Substitutions in an antibody Fv directed at a small CPxCG-related zinc finger protein

The antibody covered a surface of the small CPxCG-related zinc finger protein from Acrocarpospora that comprised the N-terminal helical region, central strands and loops, and the C-terminal tail. All structures and binding effects described here were computed, and none was measured.

Target sequence: MAYADWLAIYDRSYEDPPSTNIAECPDCGARELRLAFVQDTWNPERGVPRFWCGSCLTGIFFCGFTMPENATVVSAAEIPNFRIISPDD

Starting Fv: VH: EVKLVESGGGLVKPGGSLKLSCAASGFTLSLYLLSWVRQTADKRLEWVASILVRSELQYSGSVKGRFTISRDIARNILYLQMSSLRSEDTAMYYCARLLLFPNTPNYWGQGTLVTVSA VL: DVVVTQTPLSLPVSLGDQASISCRSSQSLSEPNGNNFLEWYLQKPGQSPKLLIYKVSNRASGVPDRFSGSGSGTDFTLKISRVEAEDLGVYYCFQLLYAPFTFGGGTKLEIK

Folding the sequences together gives this model.
Amino acid sequence: MAYADWLAIYDRSYEDPPSTNIAECPDCGARELRLAFVQDTWNPERGVPRFWCGSCLTGIFFCGFTMPENATVVSAAEIPNFRIISPDD
Amino acid sequence: EVKLVESGGGLVKPGGSLKLSCAASGFTLSLYLLSWVRQTADKRLEWVASILVRSELQYSGSVKGRFTISRDIARNILYLQMSSLRSEDTAMYYCARLLLFPNTPNYWGQGTLVTVSA
Amino acid sequence: DVVVTQTPLSLPVSLGDQASISCRSSQSLSEPNGNNFLEWYLQKPGQSPKLLIYKVSNRASGVPDRFSGSGSGTDFTLKISRVEAEDLGVYYCFQLLYAPFTFGGGTKLEIK
């Protein structure tokens, strides 16, 4: 369950959102990965990405960056609390 | 131990170009948010650019279109290609690992000075 | 852009005094997991900036417990309970939730 595995799947999900549906969680193996963005209130092209497994509630997040054109945009309240993995875990 | 060492600064005329390097050791730079931050003579700090994954490059409005951040993953080096330089680009340029995680501290290099003057 | 406003710009103190520095963000720095992405840095003369506090209130490794951070949302404070000579320099707050990431203007902590 290395951070690098999570990051590689995130990169693919960002570039090709449908690939998220068939990817397995690096931690638990479930096909429950989710990618969503909390949109920046002053720059609608940007958002804070959240990437997590809906089964084991483990994931990664990043600072606000440019969203892909077909990003799933949600409110912060729609994102569950999940355990954040870091590069040094 | 984590180290970041900048190089490539110097004196350049307005409109010129310069490429900064940041040699990283003690960590794999492709796993982190790598940034350039600059400090002008009045001690103001300004974030310049960041790179995390291939497709997630970010630039400040003041440098967008003139500067390009990049990295060489095999050599663990971060770059800043600067072009169309202006006098307001004169600053100490720091390489920094700024991504905030639990148990993951941020690091800054010692800086490299860029002076843009006729 | 998120504007981060830091006050005061200069803070003269006597050694042993308490010092307090304020940082206000034009937008909430909160995220769904309850974290606020606000950092504090100290730059001593002739050195690069050094991280003091991350995520509002967490001291970086080696930072003395006389430094404490607090706040949430848009209003944040750095306190130094007893200023020592090694604490002199320029303090910056920094938000890294929304690019472009932005620094406060700095607070120079100096002897009266």
């Amino acid at each position: 369950m290395a951070y690098a595995d999570w990051l590689a799947i995130y990169d693919r999900s960002y570039e090709d959102p449908p690939s998220t549906n068939i990817a397995e969680c690096p931690d638990c193996g479930a096909r429950e990965l989710r990618l969503a963005f909390v949109q920046d209130t002053w720059n609608p092209e940007r958002g804070v990405p959240r990437f997590w497994c809906g089964s084991c509630l483990t994931g990664i997040f990043f600072c606000g960056f440019t969203m892909p054109e077909n990003a799933t945009v949600v409110s912060a309240a729609e994102i569950p609390n999940f355990r954040i993995i870091s590069p040094d875990d | 131990e984590v180290k970041l060492v900048e190089s490539g600064g110097g004196l350049v005329k307005p409109g010129g170009s310069l490429k900064l390097s940041c040699a990283a050791s003690g960590f794999t730079l492709s796993l982190y948010l790598l940034s350039w931050v600059r400090q002008t003579a009045d001690k103001r700090l300004e974030w310049v650019a960041s790179i995390l994954v291939r497709s997630e490059l970010q630039y400040s409005g003041s440098v967008k279109g003139r500067f390009t951040i990049s990295r060489d993953i095999a050599r663990n080096i971060l770059y800043l290609q600067m072009s169309s330089l202006r006098s307001e680009d004169t600053a100490m340029y720091y390489c920094a690992r700024l991504l905030l995680f639990p148990n993951t501290p941020n690091y800054w290099g010692q800086g490299t000075l860029v002076t843009v003057s006729a | 852009d998120v504007v981060v406003t830091q006050t005061p710009l200069s803070l003269p103190v006597s050694l042993g005094d308490q010092a307090s520095i304020s940082c206000r963000s034009s937008q909430s720095l909160s995220e769904p997991n309850g974290n606020n992405f606000l950092e504090w840095y100290l730059q001593k003369p002739g050195q690069s900036p050094k991280l003091l506090i991350y995520k509002v209130s967490n001291r970086a490794s080696g930072v003395p417990d006389r430094f404490s951070g607090s706040g949430s949302g848009t209003d944040f404070t750095l306190k130094i309970s007893r200023v020592e000579a090694e604490d002199l320099g320029v303090y910056y707050c920094f938000q890294l939730l929304y690019a472009p990431f932005t620094f406060g203007g700095g607070t120079k902590l100096e002897i009266k």

Residues were numbered sequentially along the target, heavy chain (HC) and light chain (LC). Each variant was built on and compared with the best design so far, termed the reference.

HC Phe101→Ala, in CDR-H3, was predicted to strengthen binding. The phenyl ring had lain against target Tyr3, Ser86 and Pro87, whereas alanine touched only Ser86. New contacts formed between CDR-H2 and target Leu7, Asp11 and Tyr14, suggesting that removing bulk let the HC settle against the helical region. This variant became the reference.

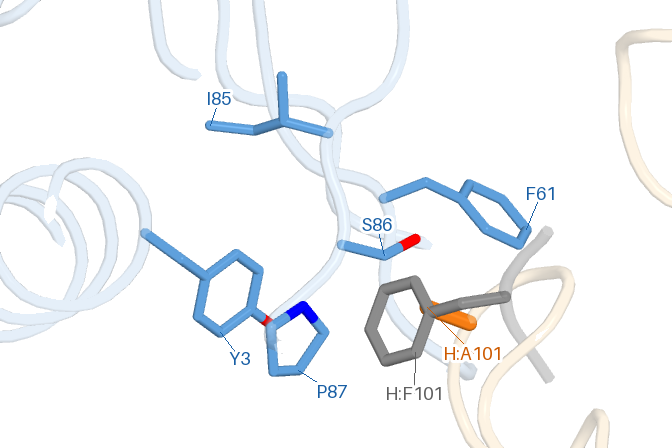
HC Phe101→Ala near target Tyr3, Ser86 and Pro87, with the old side chain in gray, the new one in orange and target residues in blue. Throughout, dashed lines are the polar contacts of just the one model drawn; the text goes by what most predictions agree on, which may be fewer bonds.

Combining LC Gln27→Phe and LC Asn33→Tyr in CDR-L1 left predicted binding unchanged. Phe27 kept the contact with target Trp42 and added Thr41. Asn33 had only grazed target Ile84, while Tyr33 reached Arg50, Asn81 and Phe82 and hydrogen-bonded to the Pro80 backbone. The added contacts brought no net advantage, and neither substitution was kept.

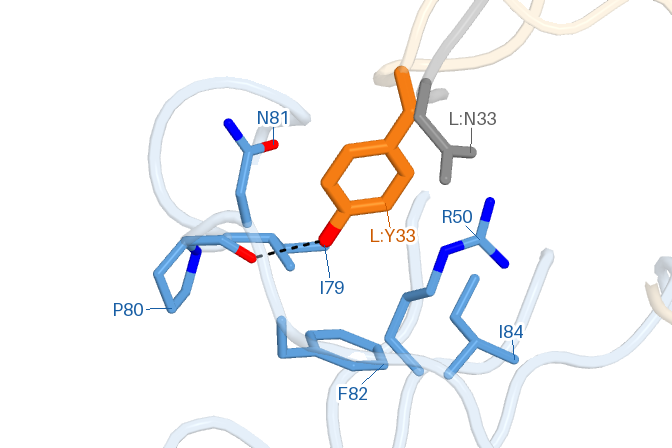
LC Asn33→Tyr with target Arg50, Pro80, Asn81, Phe82 and Ile84.

HC Leu100→Tyr in CDR-H3, together with LC Gln27→Tyr, was predicted to be neutral. Tyr100 retained leucine's contact with target Phe62 but lost that with Cys63. LC Tyr27 lay against target Thr41 and Trp42, as phenylalanine had. Both rings appeared to be tolerated, and the reference stood.

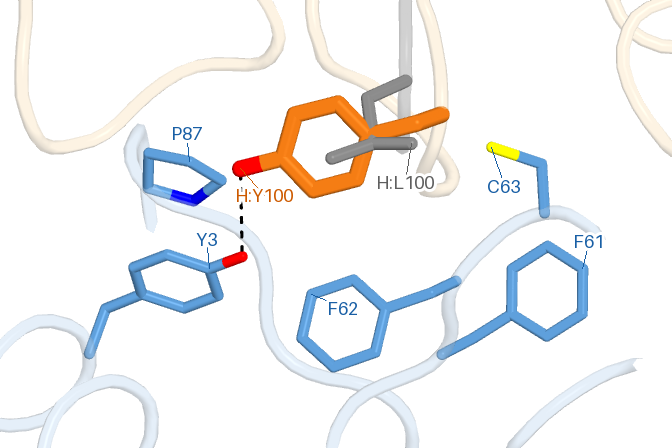
HC Leu100→Tyr beside target Phe62 and Cys63.

HC Ser55→Val, in CDR-H2, was expected to leave affinity about the same. Serine had hydrogen-bonded to target Asp11 and touched Tyr14. Valine, lacking a hydroxyl, rested on Tyr14 and Glu15, and HC Leu52 lost contact with target Leu7. The new packing may have offset these losses, and serine was retained.

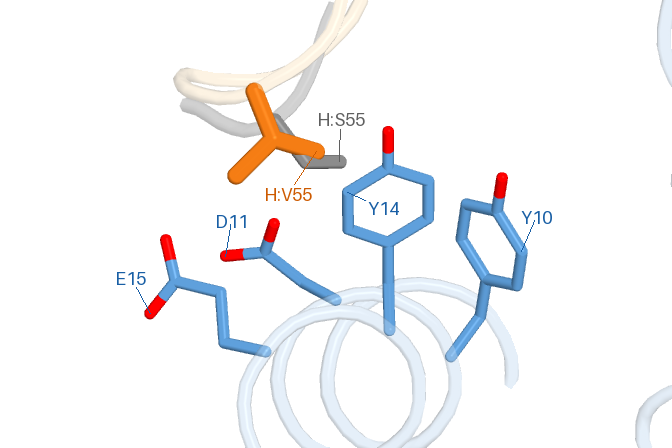
HC Ser55→Val with target Asp11, Tyr14 and Glu15.

Predicted binding was reduced by HC Tyr32→Leu in CDR-H1. Tyrosine had packed against target Pro87 and hydrogen-bonded to Asp88, while the shorter, nonpolar leucine made no stable contact. The Fv shifted, gaining some CDR-H2 contacts but losing others with target Ala4, Leu7 and Phe62. Tyr32 thus seemed to anchor the antibody on the tail, and it stayed.

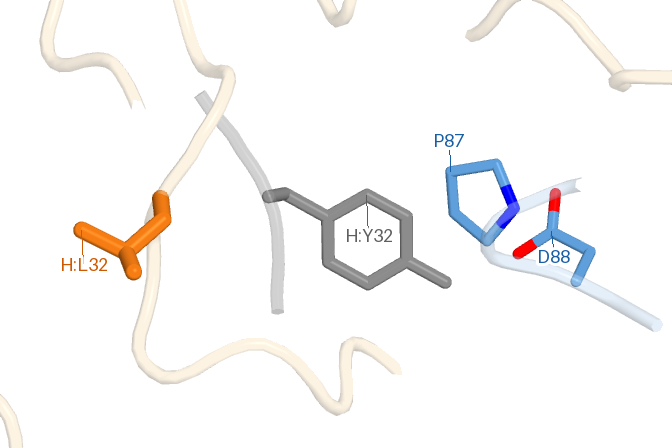
HC Tyr32→Leu next to target Pro87 and Asp88.

Pairing HC Ser55→Val with HC Leu99→Asn in CDR-H3 gave neither a predicted gain nor a loss. Valine again traded the hydrogen bond for packing, here on target Asp11, Tyr14 and Glu15. Leu99 had made no persistent contact and asparagine merely brushed target Pro87, so little changed there. The pair was not adopted.

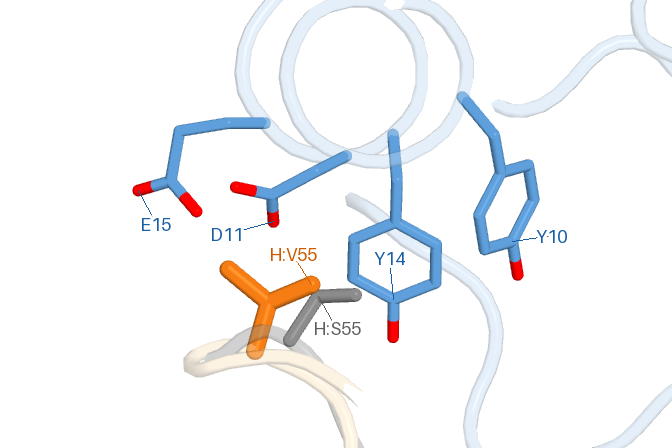
HC Ser55→Val alongside target Tyr10, Asp11, Tyr14 and Glu15.

HC Glu56→Val, in CDR-H2, was expected to enhance affinity. Both side chains packed on target Phe65, but valine probably suited that aromatic surface better than a carboxylate, which is costly to shield from water. LC Ala99 also gained contact with Phe65 and a backbone hydrogen bond to target Gly64, and HC Arg54 packed against target Asp11. Val56 was carried forward.

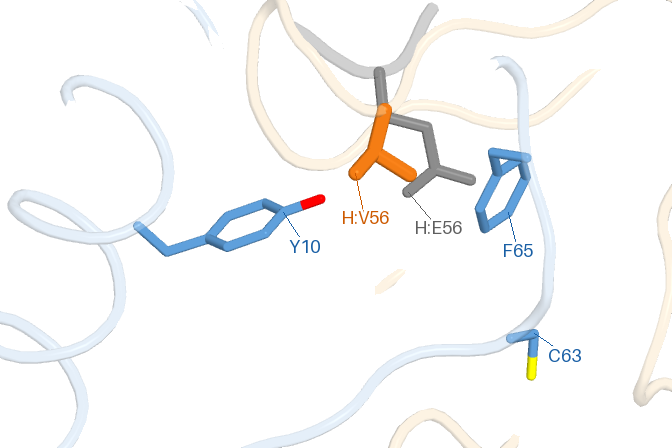
HC Glu56→Val near target Tyr10 and Phe65.

The CDR-H2 pair HC Arg54→Gly and HC Ser55→Tyr was predicted to be deleterious. Arginine had formed salt bridges with target Asp11 and Glu15, which glycine could not replace. Tyr55 lost serine's hydrogen bonds to Asp11 and its packing on Tyr14, and only skimmed the two acids. Losing polar partners for this acidic face was a plausible cause, although the substitutions were not separated. Both were discarded.

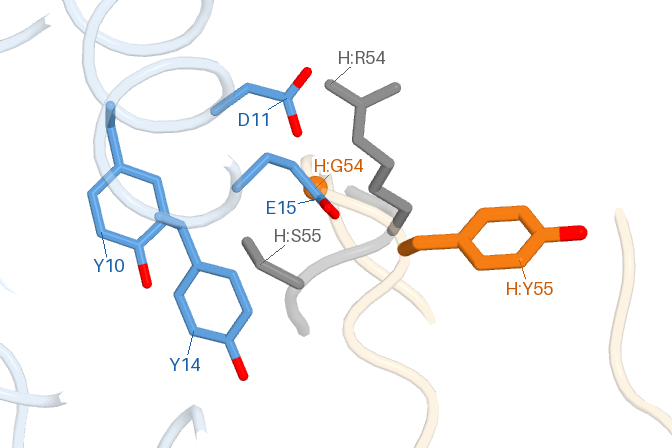
HC Arg54→Gly and HC Ser55→Tyr with target Asp11, Tyr14 and Glu15.

A predicted loss followed HC Leu33→Trp in CDR-H1. Leucine had no consistent target contact in the reference. Tryptophan reached target Cys63, but LC Ala99 lost its contact with Phe65, so the large indole may have disturbed packing around this loop. Leucine was kept.

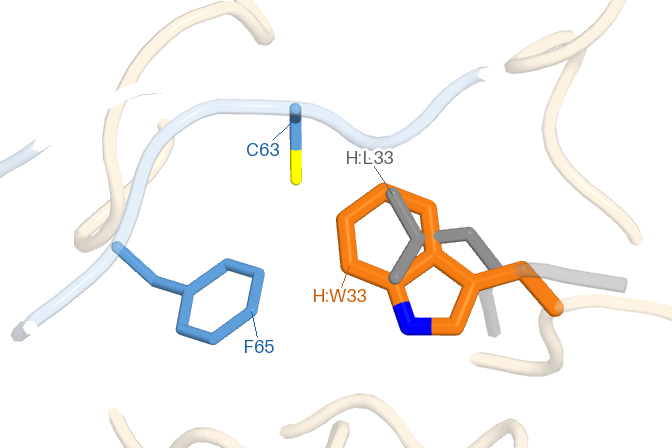
HC Leu33→Trp beside target Cys63 and Phe65.

HC Leu100→Lys was predicted to weaken binding. Leucine had rested on target Phe62, whereas lysine found no lasting partner, and new LC contacts with target Trp42 did not compensate. Because tyrosine had been tolerated here, a charge near the aromatic patch seemed a likelier problem than size. The reference was unchanged.

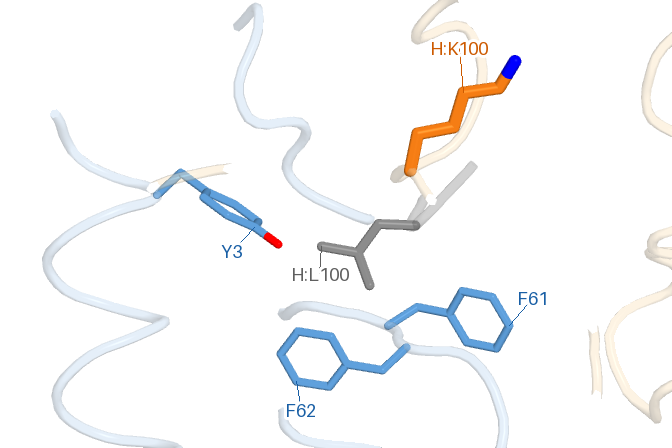
HC Leu100→Lys near target Tyr3, Phe61 and Phe62.

With HC Leu100→Thr and LC Tyr98→Leu, the latter in CDR-L3, predicted binding was improved. Thr100 touched target Pro87 instead of Phe62, while HC Val56 picked up Phe62 and HC Leu99 reached Phe61 and Cys63. LC position 98 stayed on target Asp40 and exchanged Val48 for Gly64. The smaller, uncharged side chains may have allowed closer packing, though neither could be credited alone. Both entered the reference.

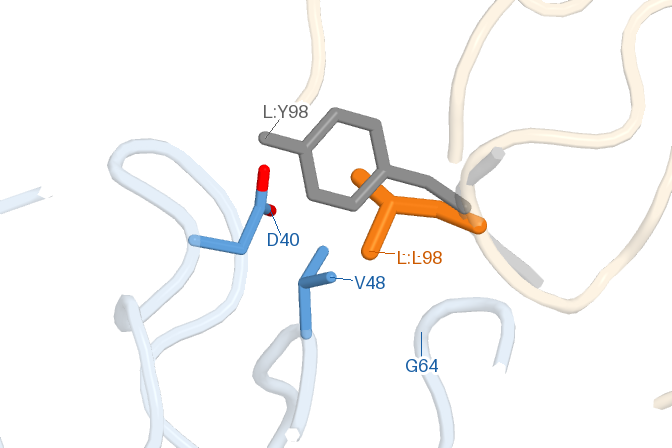
LC Tyr98→Leu with target Asp40, Val48 and Gly64.

Introducing HC Leu99→Tyr and HC Pro102→Tyr into CDR-H3 was expected to reduce affinity. Tyr99 lost leucine's contacts with target Phe61 and Cys63, while Tyr102 touched Phe61 and Ile84 as proline had. Contacts of HC Val56 with target Phe62 and HC Thr100 with Pro87 also disappeared. Added bulk or the loss of proline's rigidity may have reshaped the loop, and the pair was dropped.

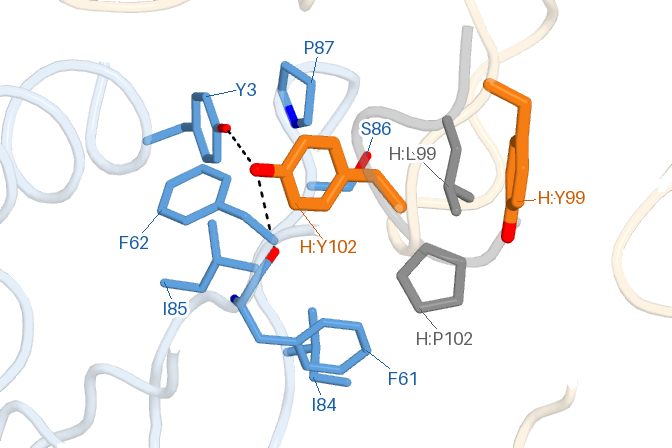
HC Leu99→Tyr and HC Pro102→Tyr among target Phe61, Phe62, Ile84 and Pro87.

HC Val53→Thr in CDR-H2, combined with LC Leu96→Asn in CDR-L3, was predicted to be beneficial. Valine had packed on target Leu7 and Asp11. Threonine, similar in shape, gave up Leu7 but hydrogen-bonded to Asp11. Nearby packing shifted toward target Tyr10, with some contacts to Phe61 and Phe62 lost. LC position 96 only grazed target Cys63 before and after. The hydrogen bond was the more evident explanation, but it was not tested alone. This variant became the reference.

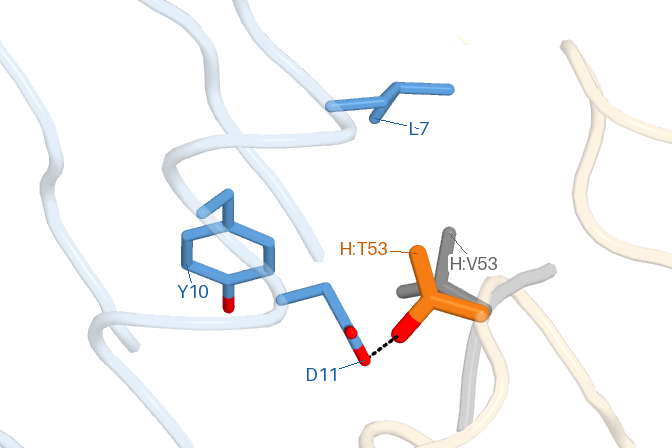
HC Val53→Thr with target Leu7, Tyr10 and Asp11.

HC Ser55→Tyr with HC Leu99→Glu produced a large predicted loss. Tyr55 packed on target Asp11, Tyr14 and Glu15 and hydrogen-bonded to Glu15, but serine's bonds to Asp11 were gone, as was the bond from HC Gln58 to the target Thr66 backbone. Neither leucine nor glutamate at position 99 held a steady contact. Since Val55 had been tolerated, tyrosine's bulk or a poorly solvated Glu99 may have been responsible, but the contacts did not settle which. Neither was kept.

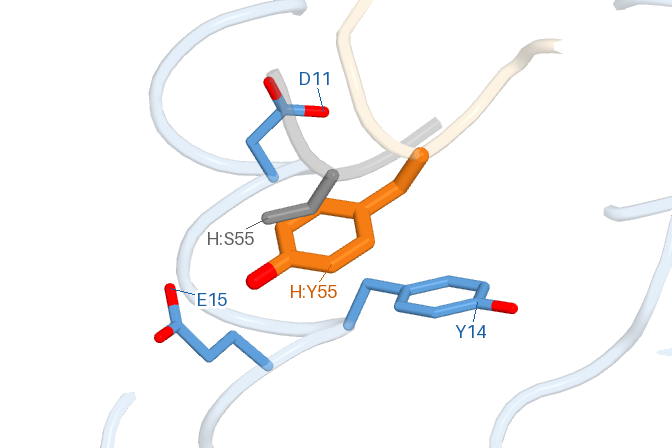
HC Ser55→Tyr beside target Asp11, Tyr14 and Glu15.

For HC Gln58→Ala, in CDR-H2, predicted binding was reduced. Alanine still touched target Phe65 but could not reproduce glutamine's hydrogen bonds to the side chain and backbone of Thr66. Contacts with target Tyr10 and Val48 were lost elsewhere. The amide apparently helped hold the antibody in position, and glutamine was retained.

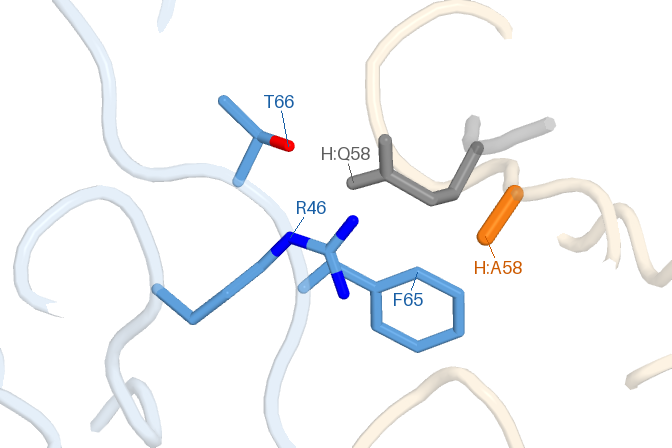
HC Gln58→Ala near target Phe65 and Thr66.

The best design overall carried HC Val53→Thr, Glu56→Val, Leu100→Thr and Phe101→Ala, with LC Leu96→Asn and Tyr98→Leu. Its predicted binding was greatly improved over the starting Fv, and its interface was modelled with confidence.

Final Fv: VH: EVKLVESGGGLVKPGGSLKLSCAASGFTLSLYLLSWVRQTADKRLEWVASILTRSVLQYSGSVKGRFTISRDIARNILYLQMSSLRSEDTAMYYCARLLTAPNTPNYWGQGTLVTVSA VL: DVVVTQTPLSLPVSLGDQASISCRSSQSLSEPNGNNFLEWYLQKPGQSPKLLIYKVSNRASGVPDRFSGSGSGTDFTLKISRVEAEDLGVYYCFQNLLAPFTFGGGTKLEIK

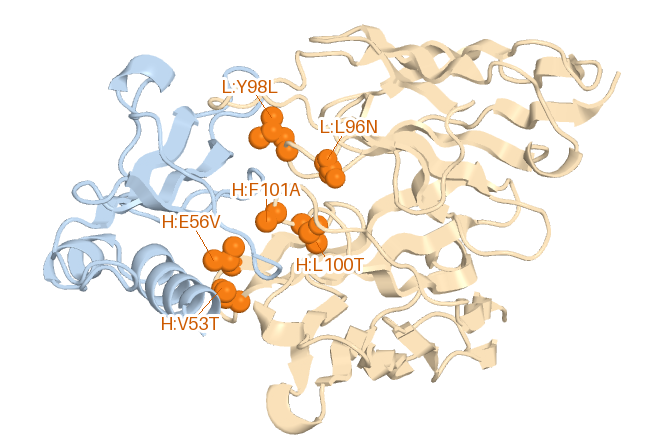
The final complex, with the target in pale blue, the Fv in pale orange and side chains that differ from the start as orange spheres.

Overall, the predictions favored compact nonpolar side chains on the target's aromatic surface, with hydrogen-bonding groups around it. HC Leu33, Leu52 and Val56 and LC Ala99 and Phe101 together covered target Tyr10, Tyr14, Phe62 and Phe65. The favored polar partners were small hydroxyl residues at HC 53 and 55 for target Asp11, an amide at HC 58 for Thr66, and tyrosine at HC 32 for Pro87 and Asp88. Backbone bonds from CDR-L3 to target Arg46 and Gly64, and a salt bridge from LC Glu31 to target Arg50, completed the interface but were not directly tested.

The predictions also favored a small residue at HC 101 and, as a pair, threonine at HC 100 and leucine at LC 98. Extra aromatic rings in CDR-L1 offered no net gain. The models argued against glutamate at HC 56, lysine at HC 100, tryptophan at HC 33, and removal of the hydrogen-bonding side chains at HC 32 and 58. Tyrosine at HC 55 or 102, glycine at HC 54, and tyrosine or glutamate at HC 99 were also disfavored, though only on evidence from paired substitutions.